# Shaping a nanobody against a RelE/ParE family toxin

The target is a RelE/ParE family toxin from a type II toxin-antitoxin system of Parabacteroides. The site is a largely helical surface, with a short turn, hydrophobic side chains and several basic residues.

Target sequence: MAKIIEWTPTAQHNIEQITFFYQPLSSLYTAKLIRLLKASIDLLETNPQLGFVEPLLESCQVCFRSLVVGYYKIVYWIDRDIIYIAHIFDCRQSPDKLKEIAN

Starting nanobody (VHH): EVQLVESGGGTVQPGGSLRLSCEVSGTTFGILSLGWDRQAPGKQRELVATISSKGSTDYADSVKGRFAISRDKDKNTVYLEMNNLKPEDTAVYYCDVLRFNLPNVEFFDSWGQGTQVTVSS

This is the structural model for those sequences.
Amino acid sequence: MAKIIEWTPTAQHNIEQITFFYQPLSSLYTAKLIRLLKASIDLLETNPQLGFVEPLLESCQVCFRSLVVGYYKIVYWIDRDIIYIAHIFDCRQSPDKLKEIAN
Amino acid sequence: EVQLVESGGGTVQPGGSLRLSCEVSGTTFGILSLGWDRQAPGKQRELVATISSKGSTDYADSVKGRFAISRDKDKNTVYLEMNNLKPEDTAVYYCDVLRFNLPNVEFFDSWGQGTQVTVSS
């Protein structure tokens, strides 16, 4: 049974910033990245536990999961029939920046 | 809803040229890029050329220097000029439109039915 995808305002901002940054540098890269993210999210709808439990966010009340897509993580959690996309995180950043999501 | 109609495919000898055309109709808001993909038998689909909404072009390494993508400024028509064609360029070529709808973070990746390009000696 497919889950409903909901994007947090932070995750929406993340994807907007990514596309804004890369589109003028390489529209080819941007198109490939967007397609890969969409394909990965489509897989989550029917395989919500595909991502691993995010060890950097273990202290949170919410059980965050991460699915690696290229240089990014889709950070999400599951609440009944809804998958909440919390962050599109660039893995080339310091892991400390990922911990800021808990705040 | 976006509709895409490709044309201009055919059979050519190695070293030959073809010009593909794609007419894009329907909703054009939120376009990130227009492009051309190809899929050879038994292979995965490959994005070979893109043109951004601002006109910036980009190409896969396998076709760089041989293919040129362009867009008619007054129409939603996209072209792919293919020169110095090689047998490995044989594929079905698809025109695509990638749109991004911000209010609900929706990605729309639309394709035409494709046009066959065959490069054979």

All structures and binding effects here come from computation rather than experiment. Numbering runs sequentially along each chain, not by an antibody scheme. Each round mutates the best binder so far, called the reference.

## Round 1

What happens with p.Asp96Gln + p.Val105Trp, both in CDR3?

Prediction: The variant is expected to bind more weakly. Binder Asp96 forms a salt bridge with target Arg35, whereas neutral glutamine offers only a hydrogen bond. Tryptophan at 105 keeps target Gln12 but trades Trp7 for Ile15. Either change could be responsible.

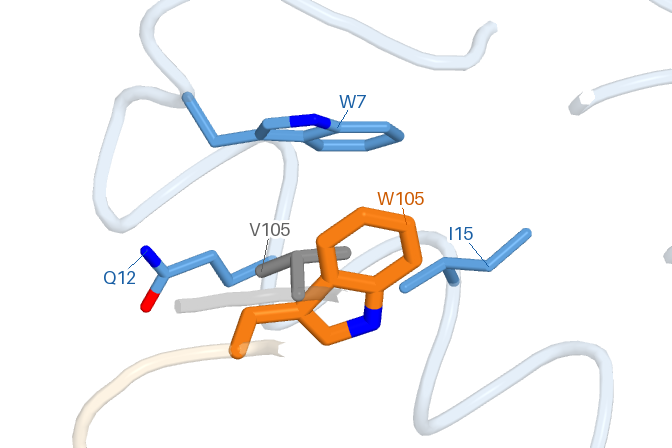
Binder p.Val105Trp, with the old side chain gray, the new one orange, and target Trp7, Gln12 and Ile15 blue. Only one of the repeated predictions is pictured each time, with dashes for its possible hydrogen bonds; the text follows the consensus of the predictions, so the two can differ.

## Round 2

How does p.Ser33Met + p.Phe107Met fare?

Prediction: Computed affinity decreases. In CDR1, Met33 settles against target Gln23, Thr30 and Ala31. In CDR3, however, Met107 loses the phenylalanine's contact with target Ile15, and nearby packing rearranges. A flexible chain may fill this hydrophobic patch less well than a ring.

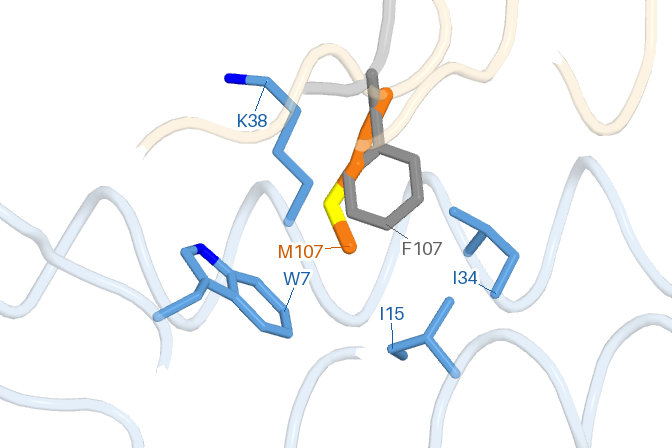
Binder p.Phe107Met among target Trp7, Ile15, Ile34 and Lys38.

## Round 3

What should we expect from p.Ser56Gln + p.Asp109Ile?

Prediction: This design is predicted to bind more tightly and becomes the reference. In CDR2, Ser56 only grazes the target, while the longer glutamine hydrogen-bonds to the backbone and side chain of target Ser27. In CDR3, Ile109 gives up a salt bridge to target Arg35 but lies against both Arg35 and Lys38, whose long hydrocarbon stems can suit a nonpolar partner.

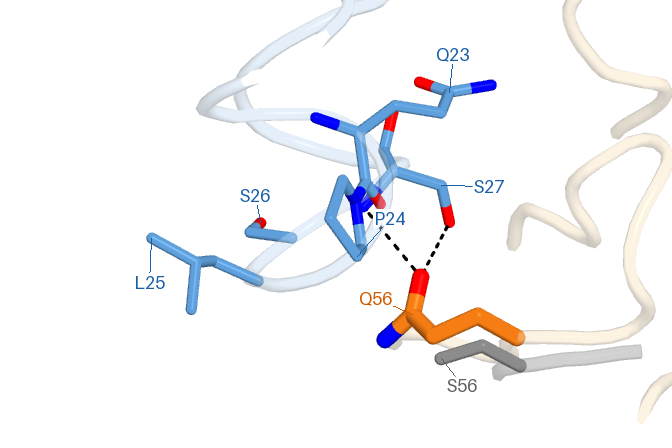
Binder p.Ser56Gln beside target Gln23 through Ser27.

## Round 4

Where does p.Phe100Val + p.Asn104Pro take us?

Prediction: Modelled affinity increases, and both CDR3 mutations carry forward. The contacts do not explain this: position 100 loses its packing with target Ile15, and position 104 has no lasting contact before or after. Proline might stiffen the loop in a useful shape.

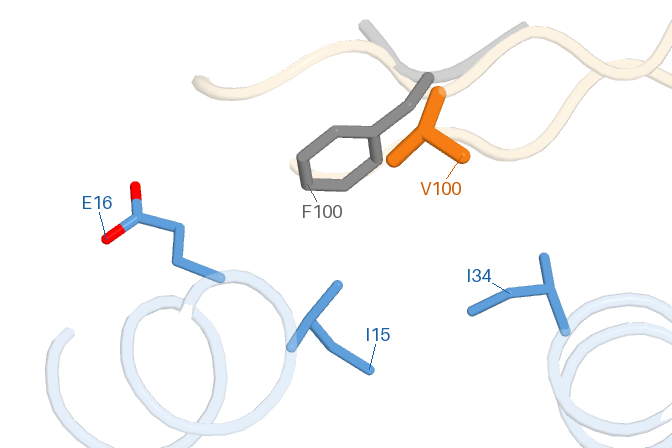
Binder p.Phe100Val near target Ile15, Glu16 and Ile34.

## Round 5

What follows from p.Thr50Pro + p.Pro103His?

Prediction: Weaker binding is predicted. Thr50 in CDR2 hydrogen-bonds to target Ser27 and the Leu28 backbone; proline, lacking a hydroxyl, keeps only the Leu28 packing. Binder His103 gains hydrogen bonds to target Gln12 and Glu16, but the pose shifts and framework Asp37 loses its salt bridge to target Arg35.

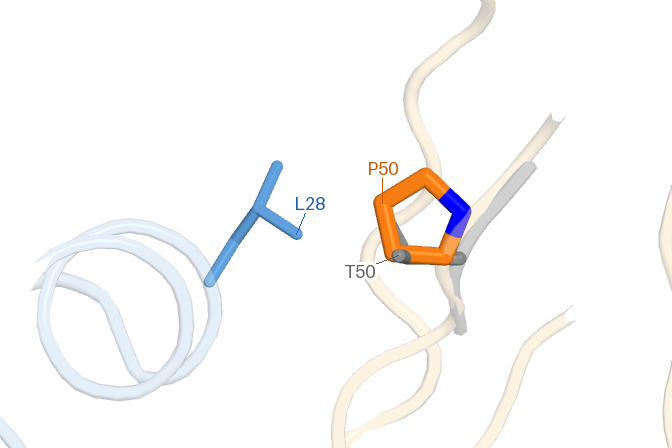
Binder p.Thr50Pro near target Leu28, with the reference overlaid on the variant's pose.

## Round 6

What about p.Asp58Thr + p.Phe107Thr + p.Ile109Phe?

Prediction: Computed affinity decreases sharply. The nanobody docks differently. Position 58 in CDR2 loses its hydrogen bonds to target Ser26 and the Leu28 backbone, Thr107 leaves the hydrophobic patch for target Leu36, and Phe109 meets target Lys32, Arg35 and Leu36. Separate anchors probably fail together.

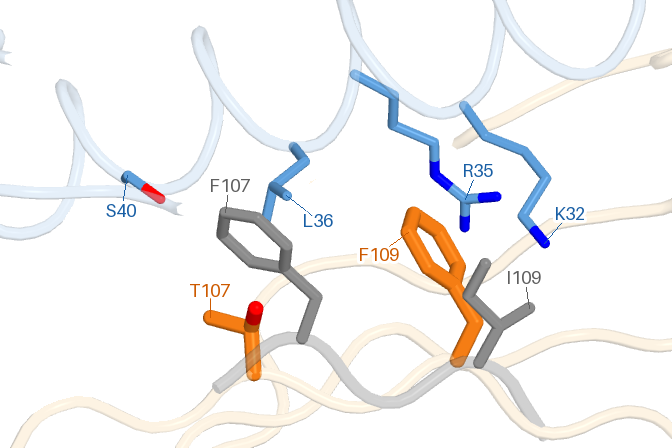
Binder p.Phe107Thr + p.Ile109Phe near target Lys32, Arg35 and Leu36, in the variant's pose.

## Round 7

How does binding respond to p.Gln56Arg + p.Tyr59Trp + p.Val105Tyr?

Prediction: The variant is expected to bind far more weakly. No reliable complex emerges, so its contacts are unknown. In the reference, Gln56 meets target Pro24 and Ser27, Tyr59 brushes target Leu28, and Val105 rests on target Trp7 and Gln12. Larger side chains may not fit.

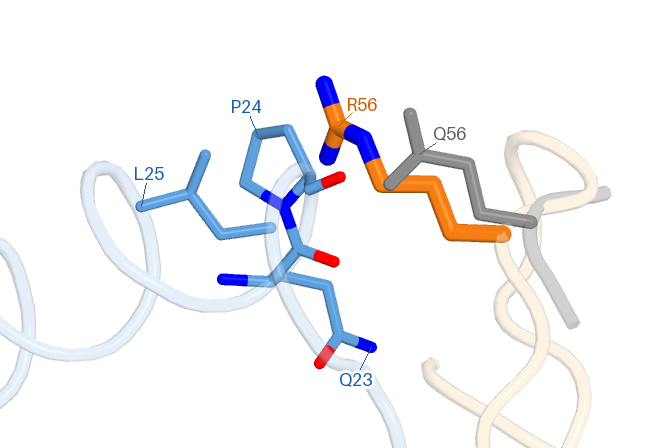
Binder p.Gln56Arg placed on the reference pose, near target Gln23, Pro24 and Leu25.

## Round 8

What comes of p.Tyr59Lys + p.Asn101Arg + p.Pro103Ala?

Prediction: Modelled affinity increases, making this the reference. Positions 59 and 103 still only skim the target, and 101 makes no steady contact. Yet the backbone of binder Leu102 gains a hydrogen bond to target Gln12. Removing the adjacent proline may let CDR3 adjust, though no mutation is tested alone.

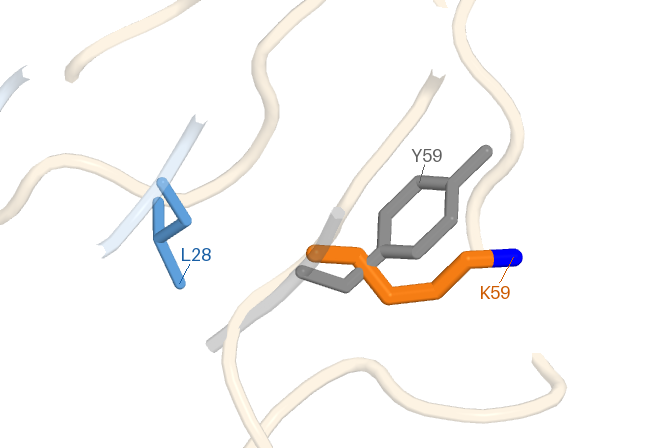
Binder p.Tyr59Lys beside target Leu28.

## Round 9

Which way does p.Gln56Thr + p.Ala103His + p.Val105Ala go?

Prediction: Much weaker binding is predicted, with no dependable pose. Threonine may be too short to reach target Ser27 as glutamine does, and alanine offers less surface than valine to target Trp7 and Gln12. The role of binder His103 is unclear.

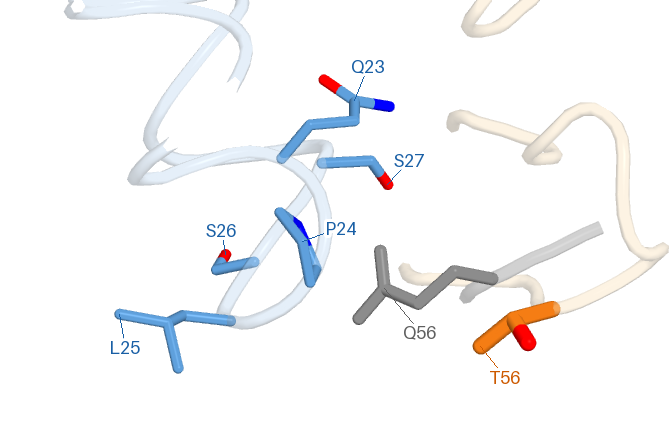
Binder p.Gln56Thr alongside target Gln23 through Ser27.

## Round 10

What does p.Leu32Pro + p.Gln56Ser do?

Prediction: Computed affinity decreases greatly, and the binder sits differently. Leu32 in CDR1 lies against target Thr19 and Gln23, hydrogen-bonding to the latter through its own backbone. Proline, which restricts the backbone and lacks an amide hydrogen, merely grazes target Ala39. Position 56 also loses its bonds to target Ser27.

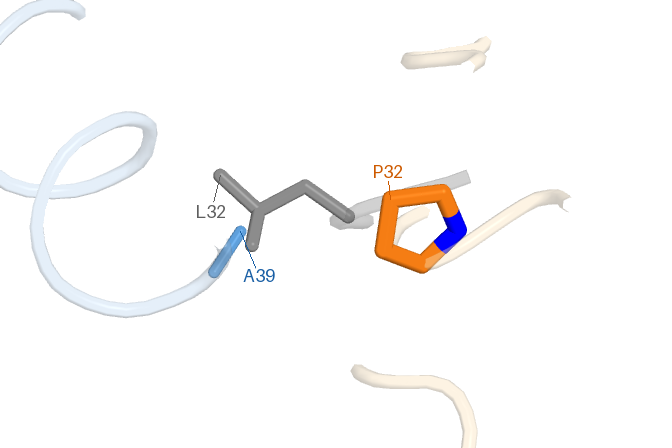
Binder p.Leu32Pro near target Ala39, in the variant's pose.

## Round 11

And p.Gln56Ser + p.Phe107Ala?

Prediction: This pair is predicted to bind far more weakly. The complex cannot be placed with confidence. Plausibly, serine again falls short of target Ser27, while alanine removes the ring that spans target Trp7, Ile15, Ile34 and Lys38.

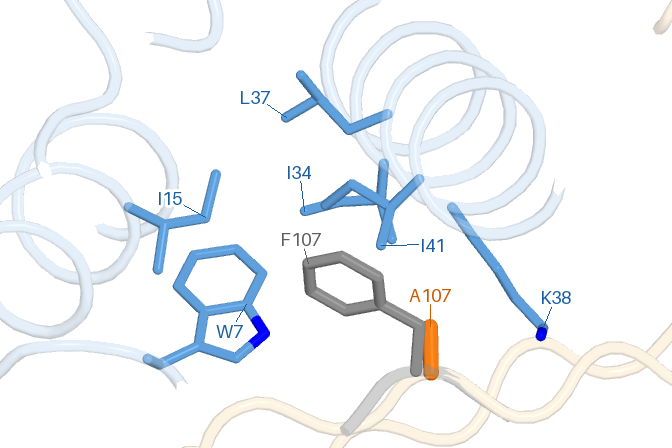
Binder p.Phe107Ala with target Trp7, Ile15, Ile34, Leu37, Lys38 and Ile41.

## Round 12

What is the effect of p.Val105Tyr + p.Ile109Leu?

Prediction: A large decrease in affinity is computed. In a different pose, Tyr105 meets target Leu50 and Leu67 instead of Trp7 and Gln12, and Leu109 scarcely reaches target Lys32 and Arg35. Valine's compact shape may matter, although the leucine could also contribute.

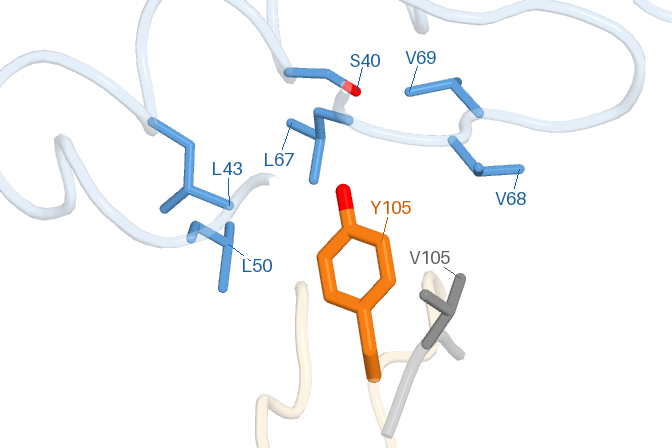
Binder p.Val105Tyr near target Leu43, Leu50 and Leu67, in the variant's pose.

## Round 13

How does p.Leu32Met + p.Ile51Val compare?

Prediction: Modelled affinity is essentially unchanged, and the reference stays. Met32 preserves the packing with target Thr19 and Gln23 and the backbone hydrogen bond. Position 51 in CDR2 remains at the fringe of target Ser27. Similar hydrophobic residues appear tolerated here.

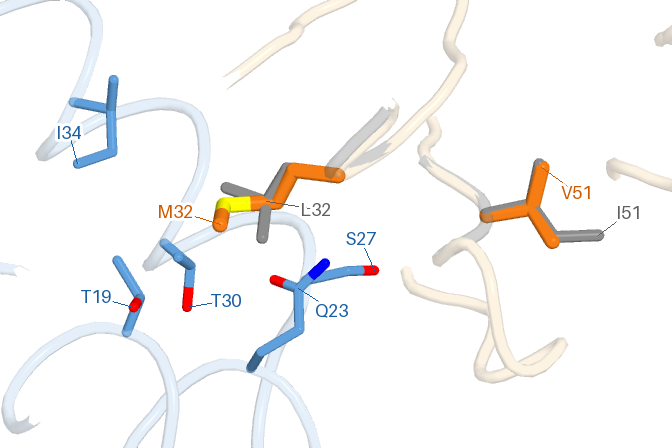
Binder p.Leu32Met + p.Ile51Val with target Thr19, Gln23 and Ser27.

## Round 14

What results from p.Thr50Val + p.Ile51Gly + p.Ile109Leu?

Prediction: The design is expected to bind much more weakly. Valine resembles threonine without the hydroxyl, and it keeps only the packing against target Leu28. Binder Asp58 loses its hydrogen bonds too, perhaps because Gly51 loosens CDR2. Leu109 retains target Arg35 but loses Lys38.

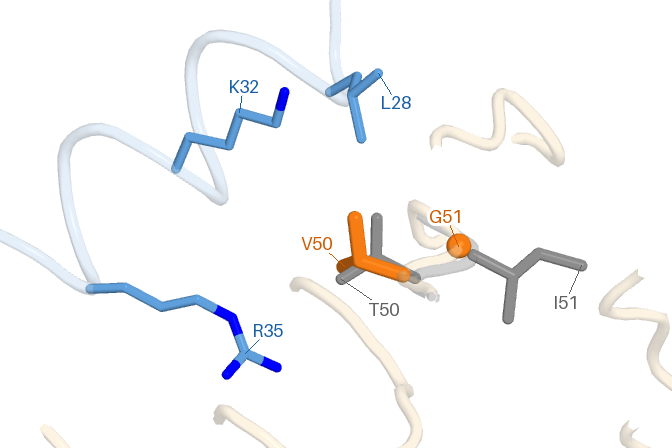
Binder p.Thr50Val + p.Ile51Gly near target Leu28, Lys32 and Arg35, in the variant's pose.

## Round 15

Where does p.Asp58Glu + p.Val105Asn lead?

Prediction: Computed affinity decreases steeply, and the pose is uncertain. Glutamate keeps the charge but may overshoot the bonding geometry at target Ser26 and Leu28. Asparagine puts a polar group where valine meets target Trp7.

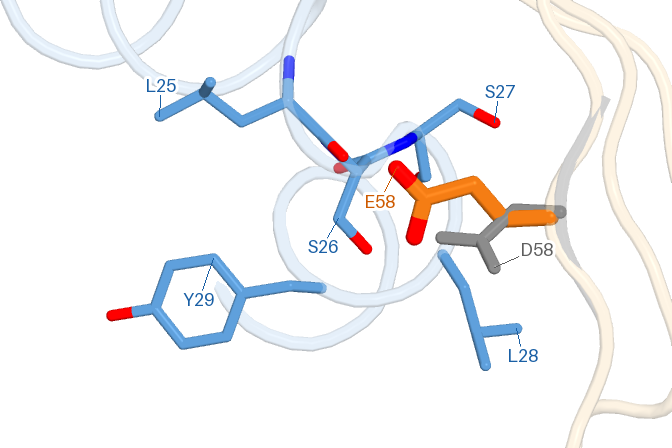
Binder p.Asp58Glu placed on the reference pose, beside target Leu25 through Tyr29.

## Round 16

At the same positions, what about p.Asp58Val + p.Val105His?

Prediction: Far weaker binding is again predicted, without a trustworthy pose. Valine's side chain cannot reproduce aspartate's hydrogen bonds, and the larger, more polar histidine may sit poorly against target Trp7.

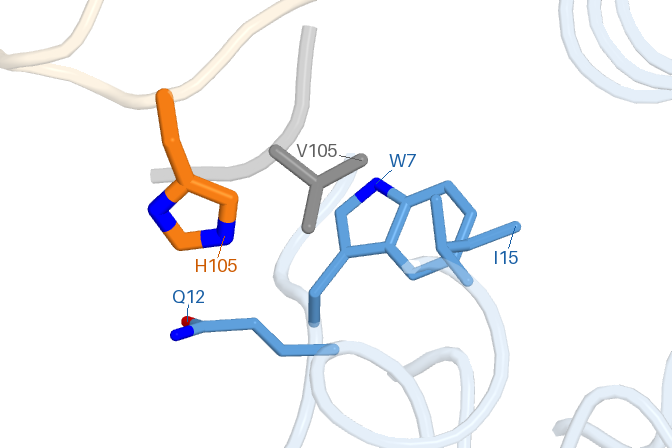
Binder p.Val105His placed on the reference pose, with target Trp7, Gln12 and Ile15.

## Round 17

How does p.Thr50Leu + p.Lys59Leu turn out?

Prediction: Modelled affinity decreases markedly. Leu50 touches target Leu28, Lys32 and Arg35 but forfeits threonine's hydrogen bonds, and Leu59 makes no lasting contact. The pose shifts, taking binder Leu32 off target Thr19 and Gln23. Every replacement tried at 50 lacks the hydroxyl, which suggests that it matters.

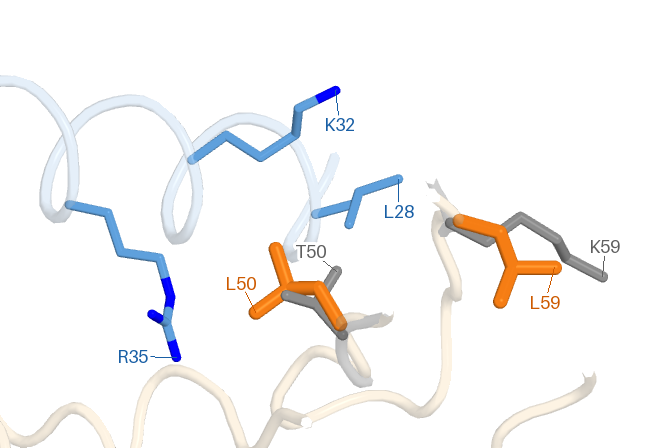
Binder p.Thr50Leu + p.Lys59Leu near target Leu28, Lys32 and Arg35, in the variant's pose.

## What does this target want from a binder?

The best design comes from round 8 and carries p.Ser56Gln + p.Tyr59Lys + p.Phe100Val + p.Asn101Arg + p.Pro103Ala + p.Asn104Pro + p.Asp109Ile. It is predicted to bind far more tightly than the start, with a confidently modelled interface.

Final sequence: EVQLVESGGGTVQPGGSLRLSCEVSGTTFGILSLGWDRQAPGKQRELVATISSKGQTDKADSVKGRFAISRDKDKNTVYLEMNNLKPEDTAVYYCDVLRVRLAPVEFFISWGQGTQVTVSS

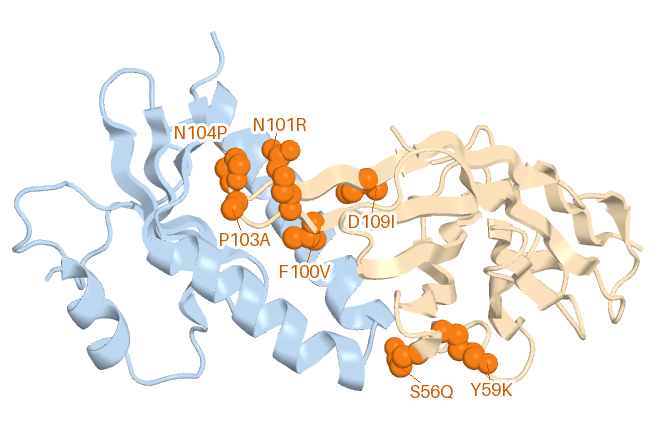
The final complex, with the target pale blue, the binder pale orange and mutated side chains as orange spheres.

At the target's Ser26 to Leu28 turn, the predictions favor hydrogen-bonding side chains of suitable length: binder Thr50, Gln56 and Asp58. On the patch around target Trp7, Ile15 and Ile34, they favor the binder's aromatic Phe107 and compact Val105, supported by Leu98 and Leu102. Target Arg35 pairs with acidic binder Asp37 and Asp96, with nonpolar Ile109 alongside. Leucine or methionine at binder position 32 suits target Thr19 and Gln23.

The predictions argue against removing the hydroxyl at binder position 50, shortening 56, replacing Asp58 or Val105, losing the ring at 107, or placing proline at 32. Because every round combines mutations, each of these preferences remains an inference.